Side-chain substitutions in a nanobody against a Palleronia I78 family protein

The starting design is a 112-residue nanobody (VHH) that sits across the strands and neighboring loops of a peptidase inhibitor I78 family protein from Palleronia. All structures and binding outcomes here come from prediction, and none is measured.

Target sequence, possibly one domain of the protein: MTNPIRFALVLSALGLAGCVDDTDMSSAAPDLVSQGEMPRFCRGAAAEEFSARPMDVITLPAEPDQGMYTVPGQIDDLFFYCTFSAEGRLVGVDRA

Starting nanobody: EVQLVESGGGLVQAGGSLRLSCVASGIIVEYYLLAWYRQPPGNERDWVATIYEDIEKYADSVKGRFTVSRDNAKNTLYLQMNSLEPEDTATYYCWDLTNRIWGQGTLVTVSS

Predicted starting complex, target first:
Amino acid sequence: MTNPIRFALVLSALGLAGCVDDTDMSSAAPDLVSQGEMPRFCRGAAAEEFSARPMDVITLPAEPDQGMYTVPGQIDDLFFYCTFSAEGRLVGVDRA
Amino acid sequence: EVQLVESGGGLVQAGGSLRLSCVASGIIVEYYLLAWYRQPPGNERDWVATIYEDIEKYADSVKGRFTVSRDNAKNTLYLQMNSLEPEDTATYYCWDLTNRIWGQGTLVTVSS
């Protein structure tokens, strides 16, 4: 019986990195943004916050900042930062 | 440690030209949004120009007269200022948005 190997492969196929708790995967998905996707989400959030079109928003790559992530950006003469938690939740959009 | 050092300011006649430099250390200018600001005597700092990747943006008051650029080999940001007017008199600052770092500024005086 090789069930442990098949079980591990199924968990790997689901993108599980040593985690077997399906509840954790479900609770992580709706509000959490990967670091690589943070600029895109920041653009949308900043566009909404400052009443601008997303195409007019410049965002930079997310950088680690005191245990969180910061995405800097610009719209016209307005400069701002989006802040994401370590887990990838958007915390706020603030003028520079 | 990120540092920005401006140079090239001075006294110039109206209608003249001047090029400012901002030498960076601790960052690679190619990968960062860098901006020029200016502070006229007795006034607040005003945004002048931005460069990020292939994007250049300018304040309306300087469009067509000023050009921002960079030289990646020298890790240097430039501001070419043409058709200078007395109202362009200010201390000019280089700014790094990501690291929230200002240079110490370079004074430009435009005489009539």

Numbering runs sequentially along each chain, with no antibody scheme, and substitutions are always in the binder. In CDR3, binder L97 lies against target P72, G73, F79 and Y81 and makes a backbone hydrogen bond to Y81. Around it, binder W95 meets target F79, T98 meets target E63 and P72, and R100 meets target Y81.

From CDR1, L33 touches target L60. In CDR2, Y52 covers target I58 and L60, I55 and K57 also reach target I58, and T50 hydrogen-bonds to target Q74. Framework residues Y37 and W47 rest on target F79, with W47 also reaching target D77.

1. The mutant L97F replaces the leucine lying against target P72, G73, F79 and Y81. Predicted affinity stands far below that of the parent sequence, meaning the best design so far. No reliable pose emerges, so there are no new contacts to read, but a rigid ring may fit this spot less well than leucine's compact branch.

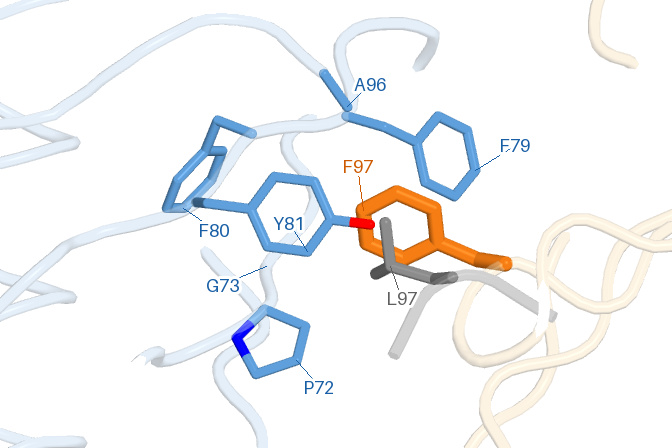
L97F beside target P72, G73, F79 and Y81, with the old side chain gray, the new one orange and target residues blue. The close-ups each come from a single predicted structure, whose polar contacts are dashed; the text follows the consensus of the predictions, so the two can differ.

2. Y52F+L97F+T98L alters the tyrosine on target I58 and L60, the same leucine, and the threonine on target E63 and P72. This mutant is expected to bind far more weakly, and its placement is uncertain. L97F alone could account for that, so little is learned about the other two substitutions.

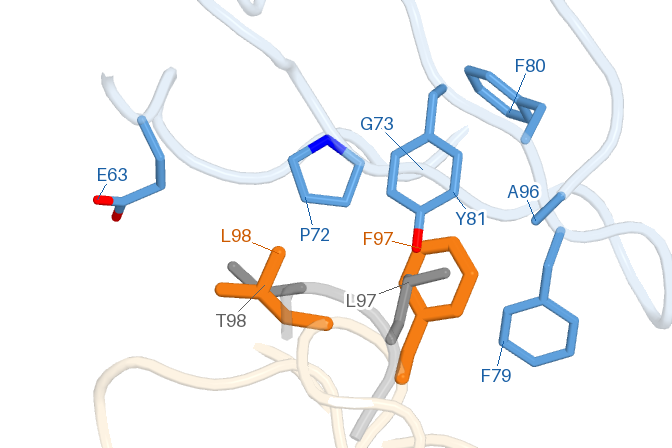
L97F and T98L with target E63, P72, F79 and Y81.

3. Y52K puts lysine in place of the ring covering target I58 and L60. When it is modeled, the complex is greatly destabilized, with no dependable binding arrangement. Those two aliphatic side chains probably suit a broad aromatic face better than a flexible chain with a charged tip.

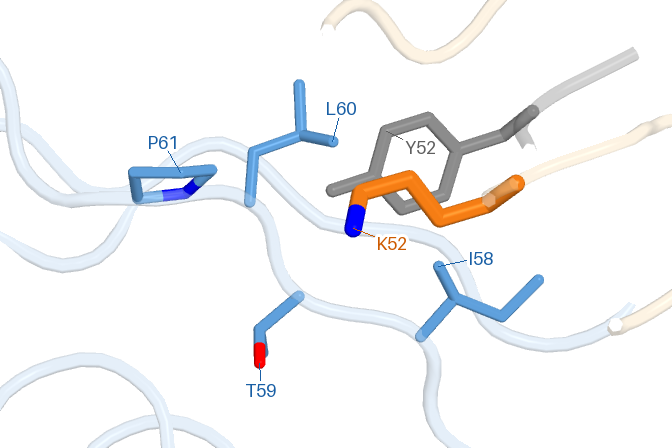
Y52K with target I58, T59, L60 and P61.

4. L33R+L97Q+T98Y changes the residues touching target L60, the target patch around G73 and F79, and target E63 and P72, respectively. Computed affinity drops sharply relative to the parent sequence, and the binder cannot be placed with confidence. Making two hydrophobic contacts polar is a plausible cause, though the three effects cannot be separated.

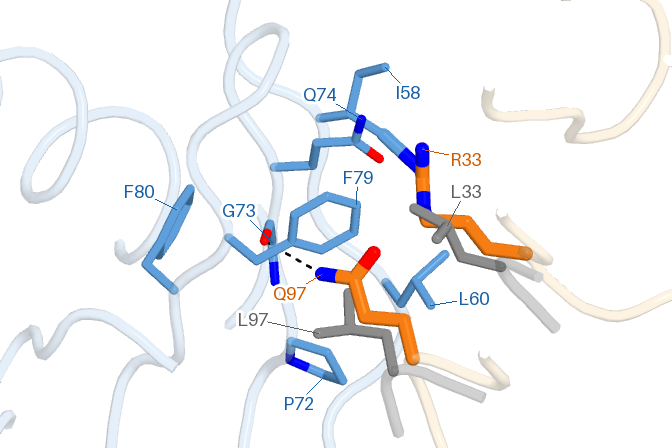
L33R and L97Q with target L60, P72, G73, Q74 and F79.

5. L33F makes the residue on target L60 aromatic while keeping it hydrophobic. From what the model says, this likely diminishes binding a great deal. Without a trustworthy pose the reason is a guess, but there may be too little room for a ring.

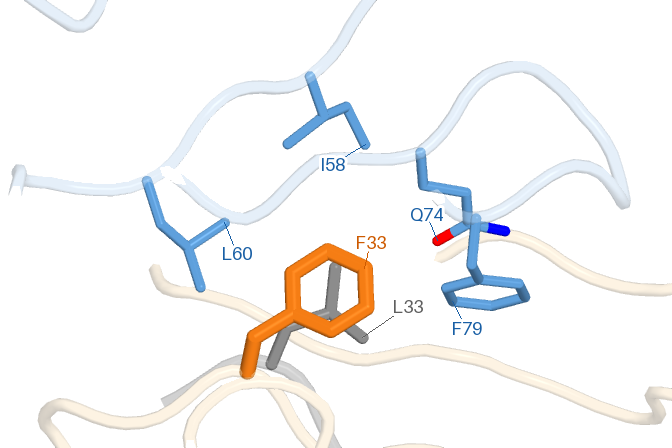
L33F with target I58, L60, Q74 and F79.

6. I28D+Y31D+T98R changes two CDR1 residues with no consistent target contact, plus the threonine on target E63 and P72. Predicted affinity stands above that of the parent sequence, and all three substitutions are carried forward. R98 keeps both contacts and adds a salt bridge to target E63, packing on target L60 and a hydrogen bond to the target P61 backbone. Neither aspartate engages the target steadily. Arginine complements the acidic E63, but this mutant cannot assign the gain to any one substitution.

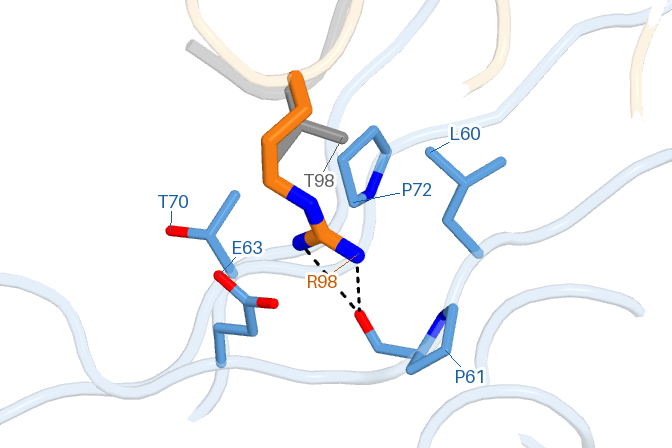
T98R with target L60, P61, E63, T70 and P72.

7. Y52F+L97M+R98F alters the tyrosine on target I58 and L60, the central CDR3 leucine, and the arginine paired with target E63. The binder is predicted to hold the target far more weakly. F52 keeps target L60 but loses I58, while M97 retains the leucine's contacts and adds target F80. F98 lies on target E63, T70 and P72 without the salt bridge or hydrogen bond. Altered packing and lost polar bonds could both contribute.

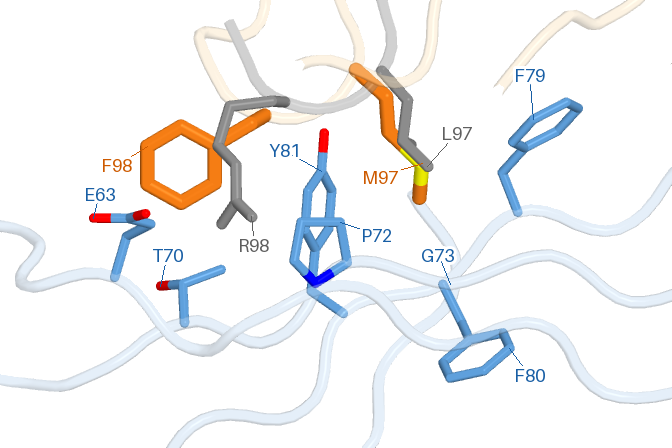
L97M and R98F with target E63, T70, P72, F79 and F80.

8. Y52H offers target I58 and L60 an imidazole in place of tyrosine's ring. The modeled complex is strongly destabilized and has no well-defined pose. Taken with Y52K, this suggests that the patch needs a large, mostly nonpolar surface, which the smaller and more polar histidine does not supply.

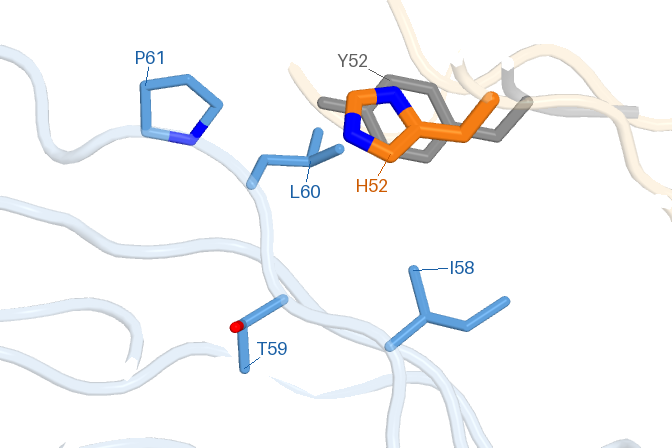
Y52H with target I58, T59, L60 and P61.

9. N99H changes a CDR3 residue that has no lasting contact with the target. Computed affinity increases, and this mutant becomes the parent sequence. H99 makes no steady contact either, but its neighbor R98 gains a hydrogen bond to the target T70 backbone. An indirect effect on loop shape is possible, though the contacts do not establish the cause.

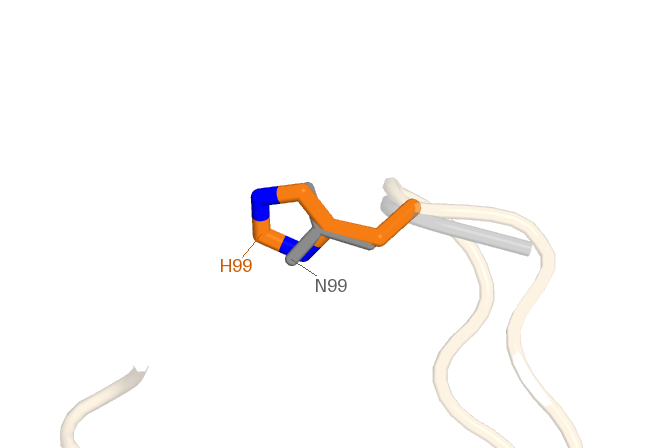
N99H, with no target residue near enough to be drawn.

10. R98T restores the original threonine, removing the arginine that touches target L60 and P72, pairs with E63 and bonds to the P61 and T70 backbones. According to the model, this likely has little effect on binding. T98 touches only target P72, so the contacts do not explain the tie. The arginine's bonds may barely repay the cost of desolvating and ordering it, which cautions against crediting R98 for mutant 6. The parent sequence keeps R98.

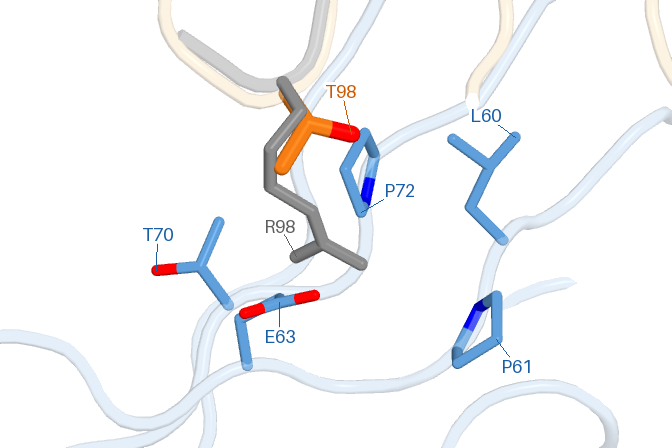
R98T with target L60, P61, E63, T70 and P72.

11. T50I+Y52F+R100K changes the binder's partners for target Q74, for target I58 and L60, and for target Y81. Predicted affinity falls far below that of the parent sequence, with no reliable pose. Isoleucine has no side-chain group to hydrogen-bond with Q74, which may matter, but either accompanying substitution could also be responsible.

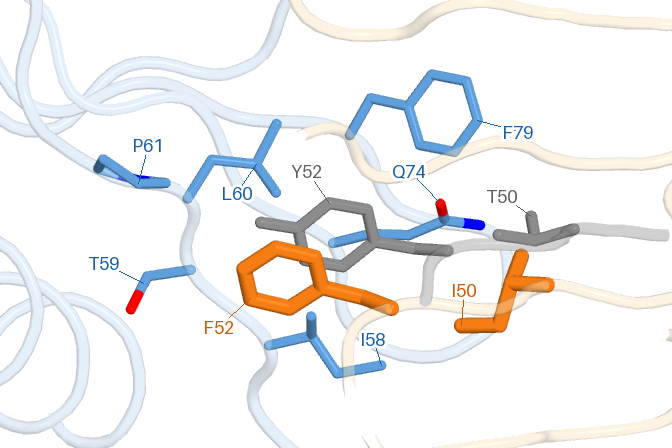
T50I and Y52F with target I58, L60, Q74 and F79.

12. L33Y+W95Y+R100H replaces side chains resting on target L60, F79 and Y81, respectively. This mutant is expected to bind much more weakly, and its position on the target is unresolved. A ring at binder position 33 may be a problem again, as with L33F, although nothing here isolates it.

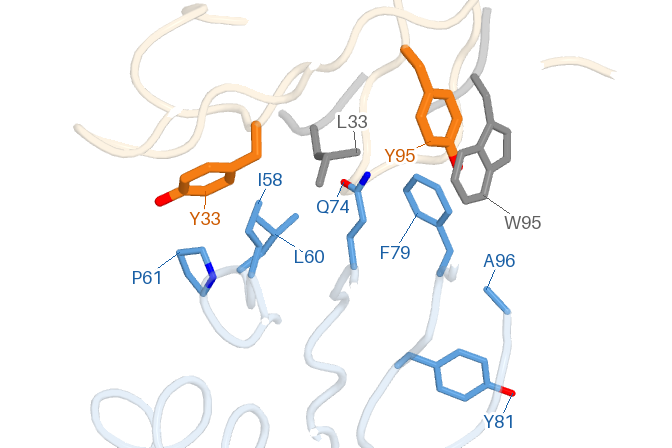
L33Y and W95Y with target L60, Q74, F79, Y81 and A96.

13. L97M puts an unbranched hydrophobic chain where leucine meets target P72, G73, F79 and Y81. When it is modeled, the complex is destabilized. M97 preserves those contacts and the backbone hydrogen bond, and also reaches target F80. Leucine's shape and lower flexibility probably count for more than the extra reach.

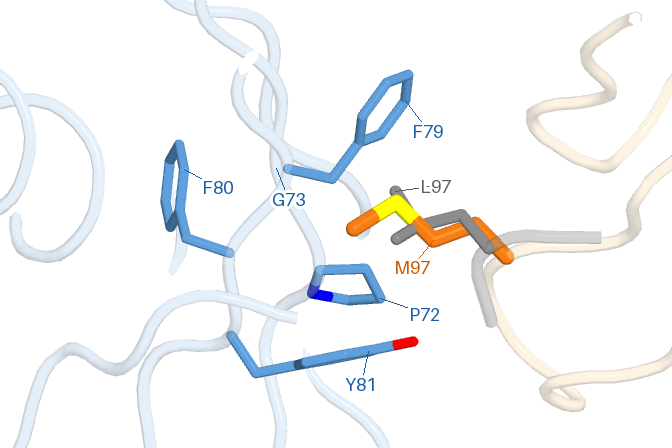
L97M with target P72, G73, F79, F80 and Y81.

14. D31Y+E56L+R98T changes two binder residues without stable target contacts, along with the arginine paired with target E63. Computed affinity roughly matches the parent sequence, which stays unchanged. Y31 and L56 find no steady partners, and T98 rests on target E63 and P72. The salt bridge again looks dispensable.

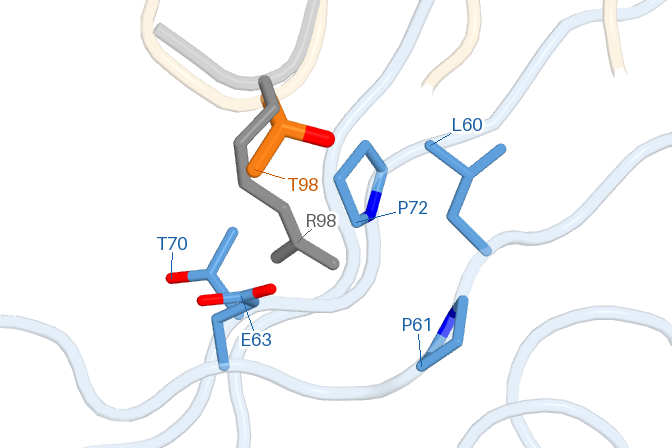
R98T with target L60, P61, E63, T70 and P72.

15. R100E reverses the charge of the residue lying against target Y81. The model indicates that this likely diminishes binding severely. E100 hydrogen-bonds to Y81, but both it and binder L97 stop packing against that residue. Binder K57 gains a hydrogen bond to the target D56 backbone. The lost packing may outweigh the new bonds, and an extra negative charge may suit this acidic target surface poorly.

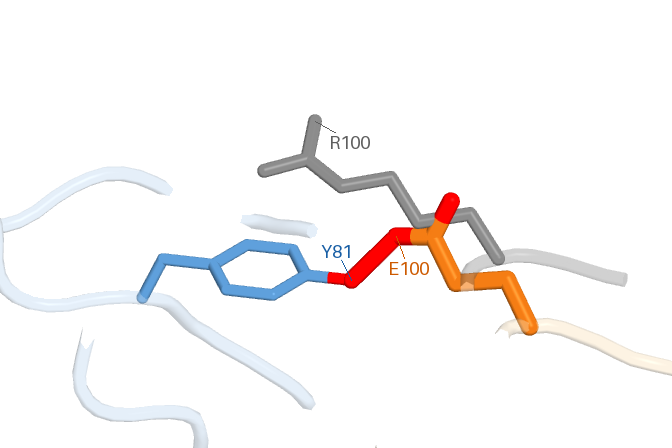
R100E with target Y81.

16. T50N replaces the threonine that touches and hydrogen-bonds to target Q74. Predicted affinity stands above that of the parent sequence, so N50 is carried forward. It keeps the hydrogen bond without the packing, while binder L33 now also reaches target Q74 and F79. Binder I55 and K57 give up their packing on target I58. The amide may satisfy Q74 while letting the center of the interface settle more snugly.

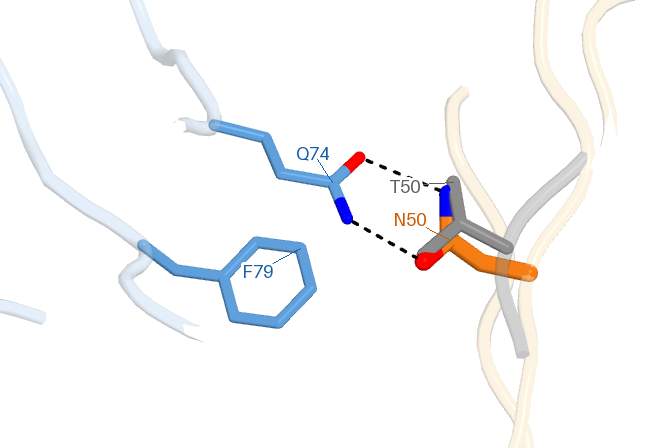
T50N with target Q74 and F79.

17. Y32S+R98K+R100Y changes a tyrosine that only grazes target E63, the arginine bonded to target P61, E63 and T70, and the arginine on target Y81. The binder is predicted to bind more weakly. S32 has no steady contact, K98 keeps the salt bridge but loses the backbone bonds, and Y100 meets target A96 instead of Y81. Since position 98 tolerates threonine, leaving Y81 is a reasonable suspect, though an unproven one.

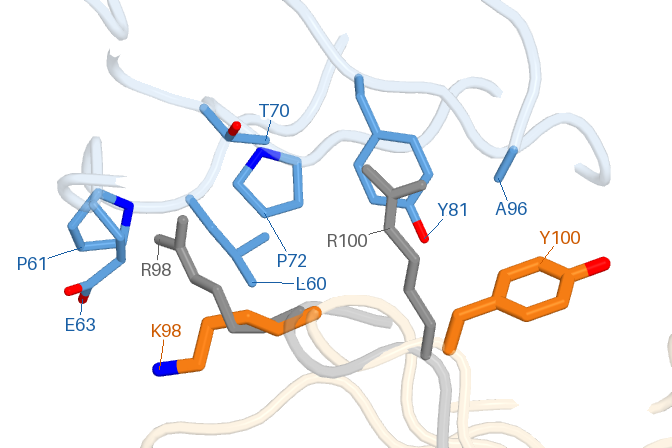
R98K and R100Y with target P61, E63, T70, Y81 and A96.

18. K57L swaps a lysine that just brushes target I58 and Q74 for leucine. The modeled complex is essentially unaffected, and the parent sequence retains K57. L57 does settle against target Q74, but a nonpolar contact with that polar residue apparently adds little.

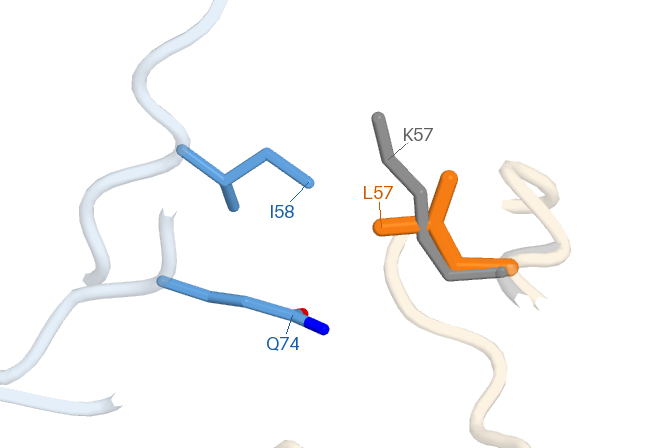
K57L with target I58 and Q74.

19. L97F is made in the current parent sequence, where leucine still lies on target P72, G73, F79 and Y81. Computed affinity decreases steeply. This time there is a pose, and F97 keeps the same contacts and backbone hydrogen bond. Elsewhere, binder L33 loses target F79 and binder W95 loses target A96, while W47 gains target D76 and R100 hydrogen-bonds to target Y81. The ring seems to fit only by disturbing the surrounding packing.

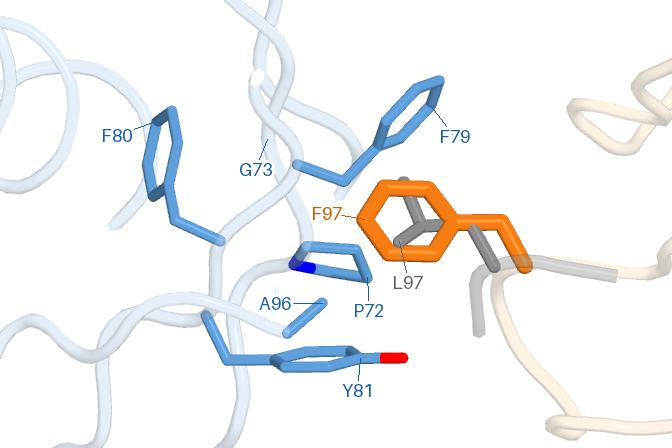
L97F with target P72, G73, F79, Y81 and A96.

The best design overall is mutant 16, which carries I28D+Y31D+T50N+T98R+N99H relative to the start. It is predicted to bind far better than the starting design, with a confidently modeled interface.

Its sequence: EVQLVESGGGLVQAGGSLRLSCVASGIDVEDYLLAWYRQPPGNERDWVANIYEDIEKYADSVKGRFTVSRDNAKNTLYLQMNSLEPEDTATYYCWDLRHRIWGQGTLVTVSS

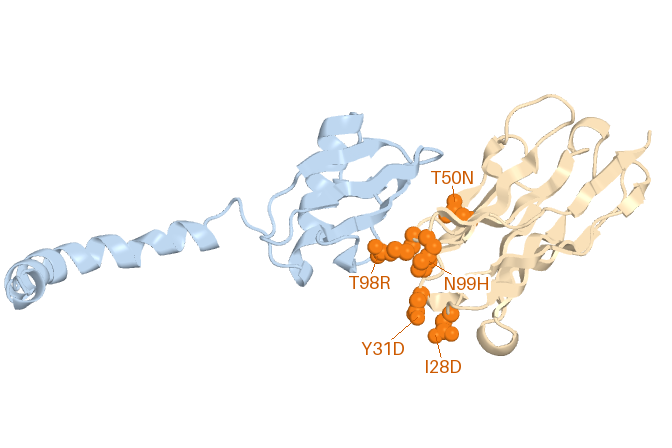
The whole final complex, with the target pale blue, the binder pale orange and side chains that differ from the start as orange spheres.

For this target, the predictions favor closely fitted hydrophobic packing with a few polar partners. Binder position 97 does best as leucine on target P72, G73, F79 and Y81, where methionine costs predicted affinity and phenylalanine costs much more. Position 33 also favors leucine, against target L60, Q74 and F79. Position 52 favors tyrosine over lysine or histidine on target I58 and L60, and phenylalanine is never tested there alone. Binder W47 and W95 complete the cover of target F79, though neither has its contribution isolated.

Among the polar positions, the predictions favor asparagine at 50 to hydrogen-bond with target Q74, arginine at 100 to lie against target Y81, and histidine at 99, which seems to act indirectly. Position 98 accepts arginine or threonine about equally, and the separate value of the binder's D28 and D31 is unresolved. They argue against rings at 33 or 97, small polar or charged replacements at 52, and an acid at 100, and against judging any side chain simply by how many target residues it touches.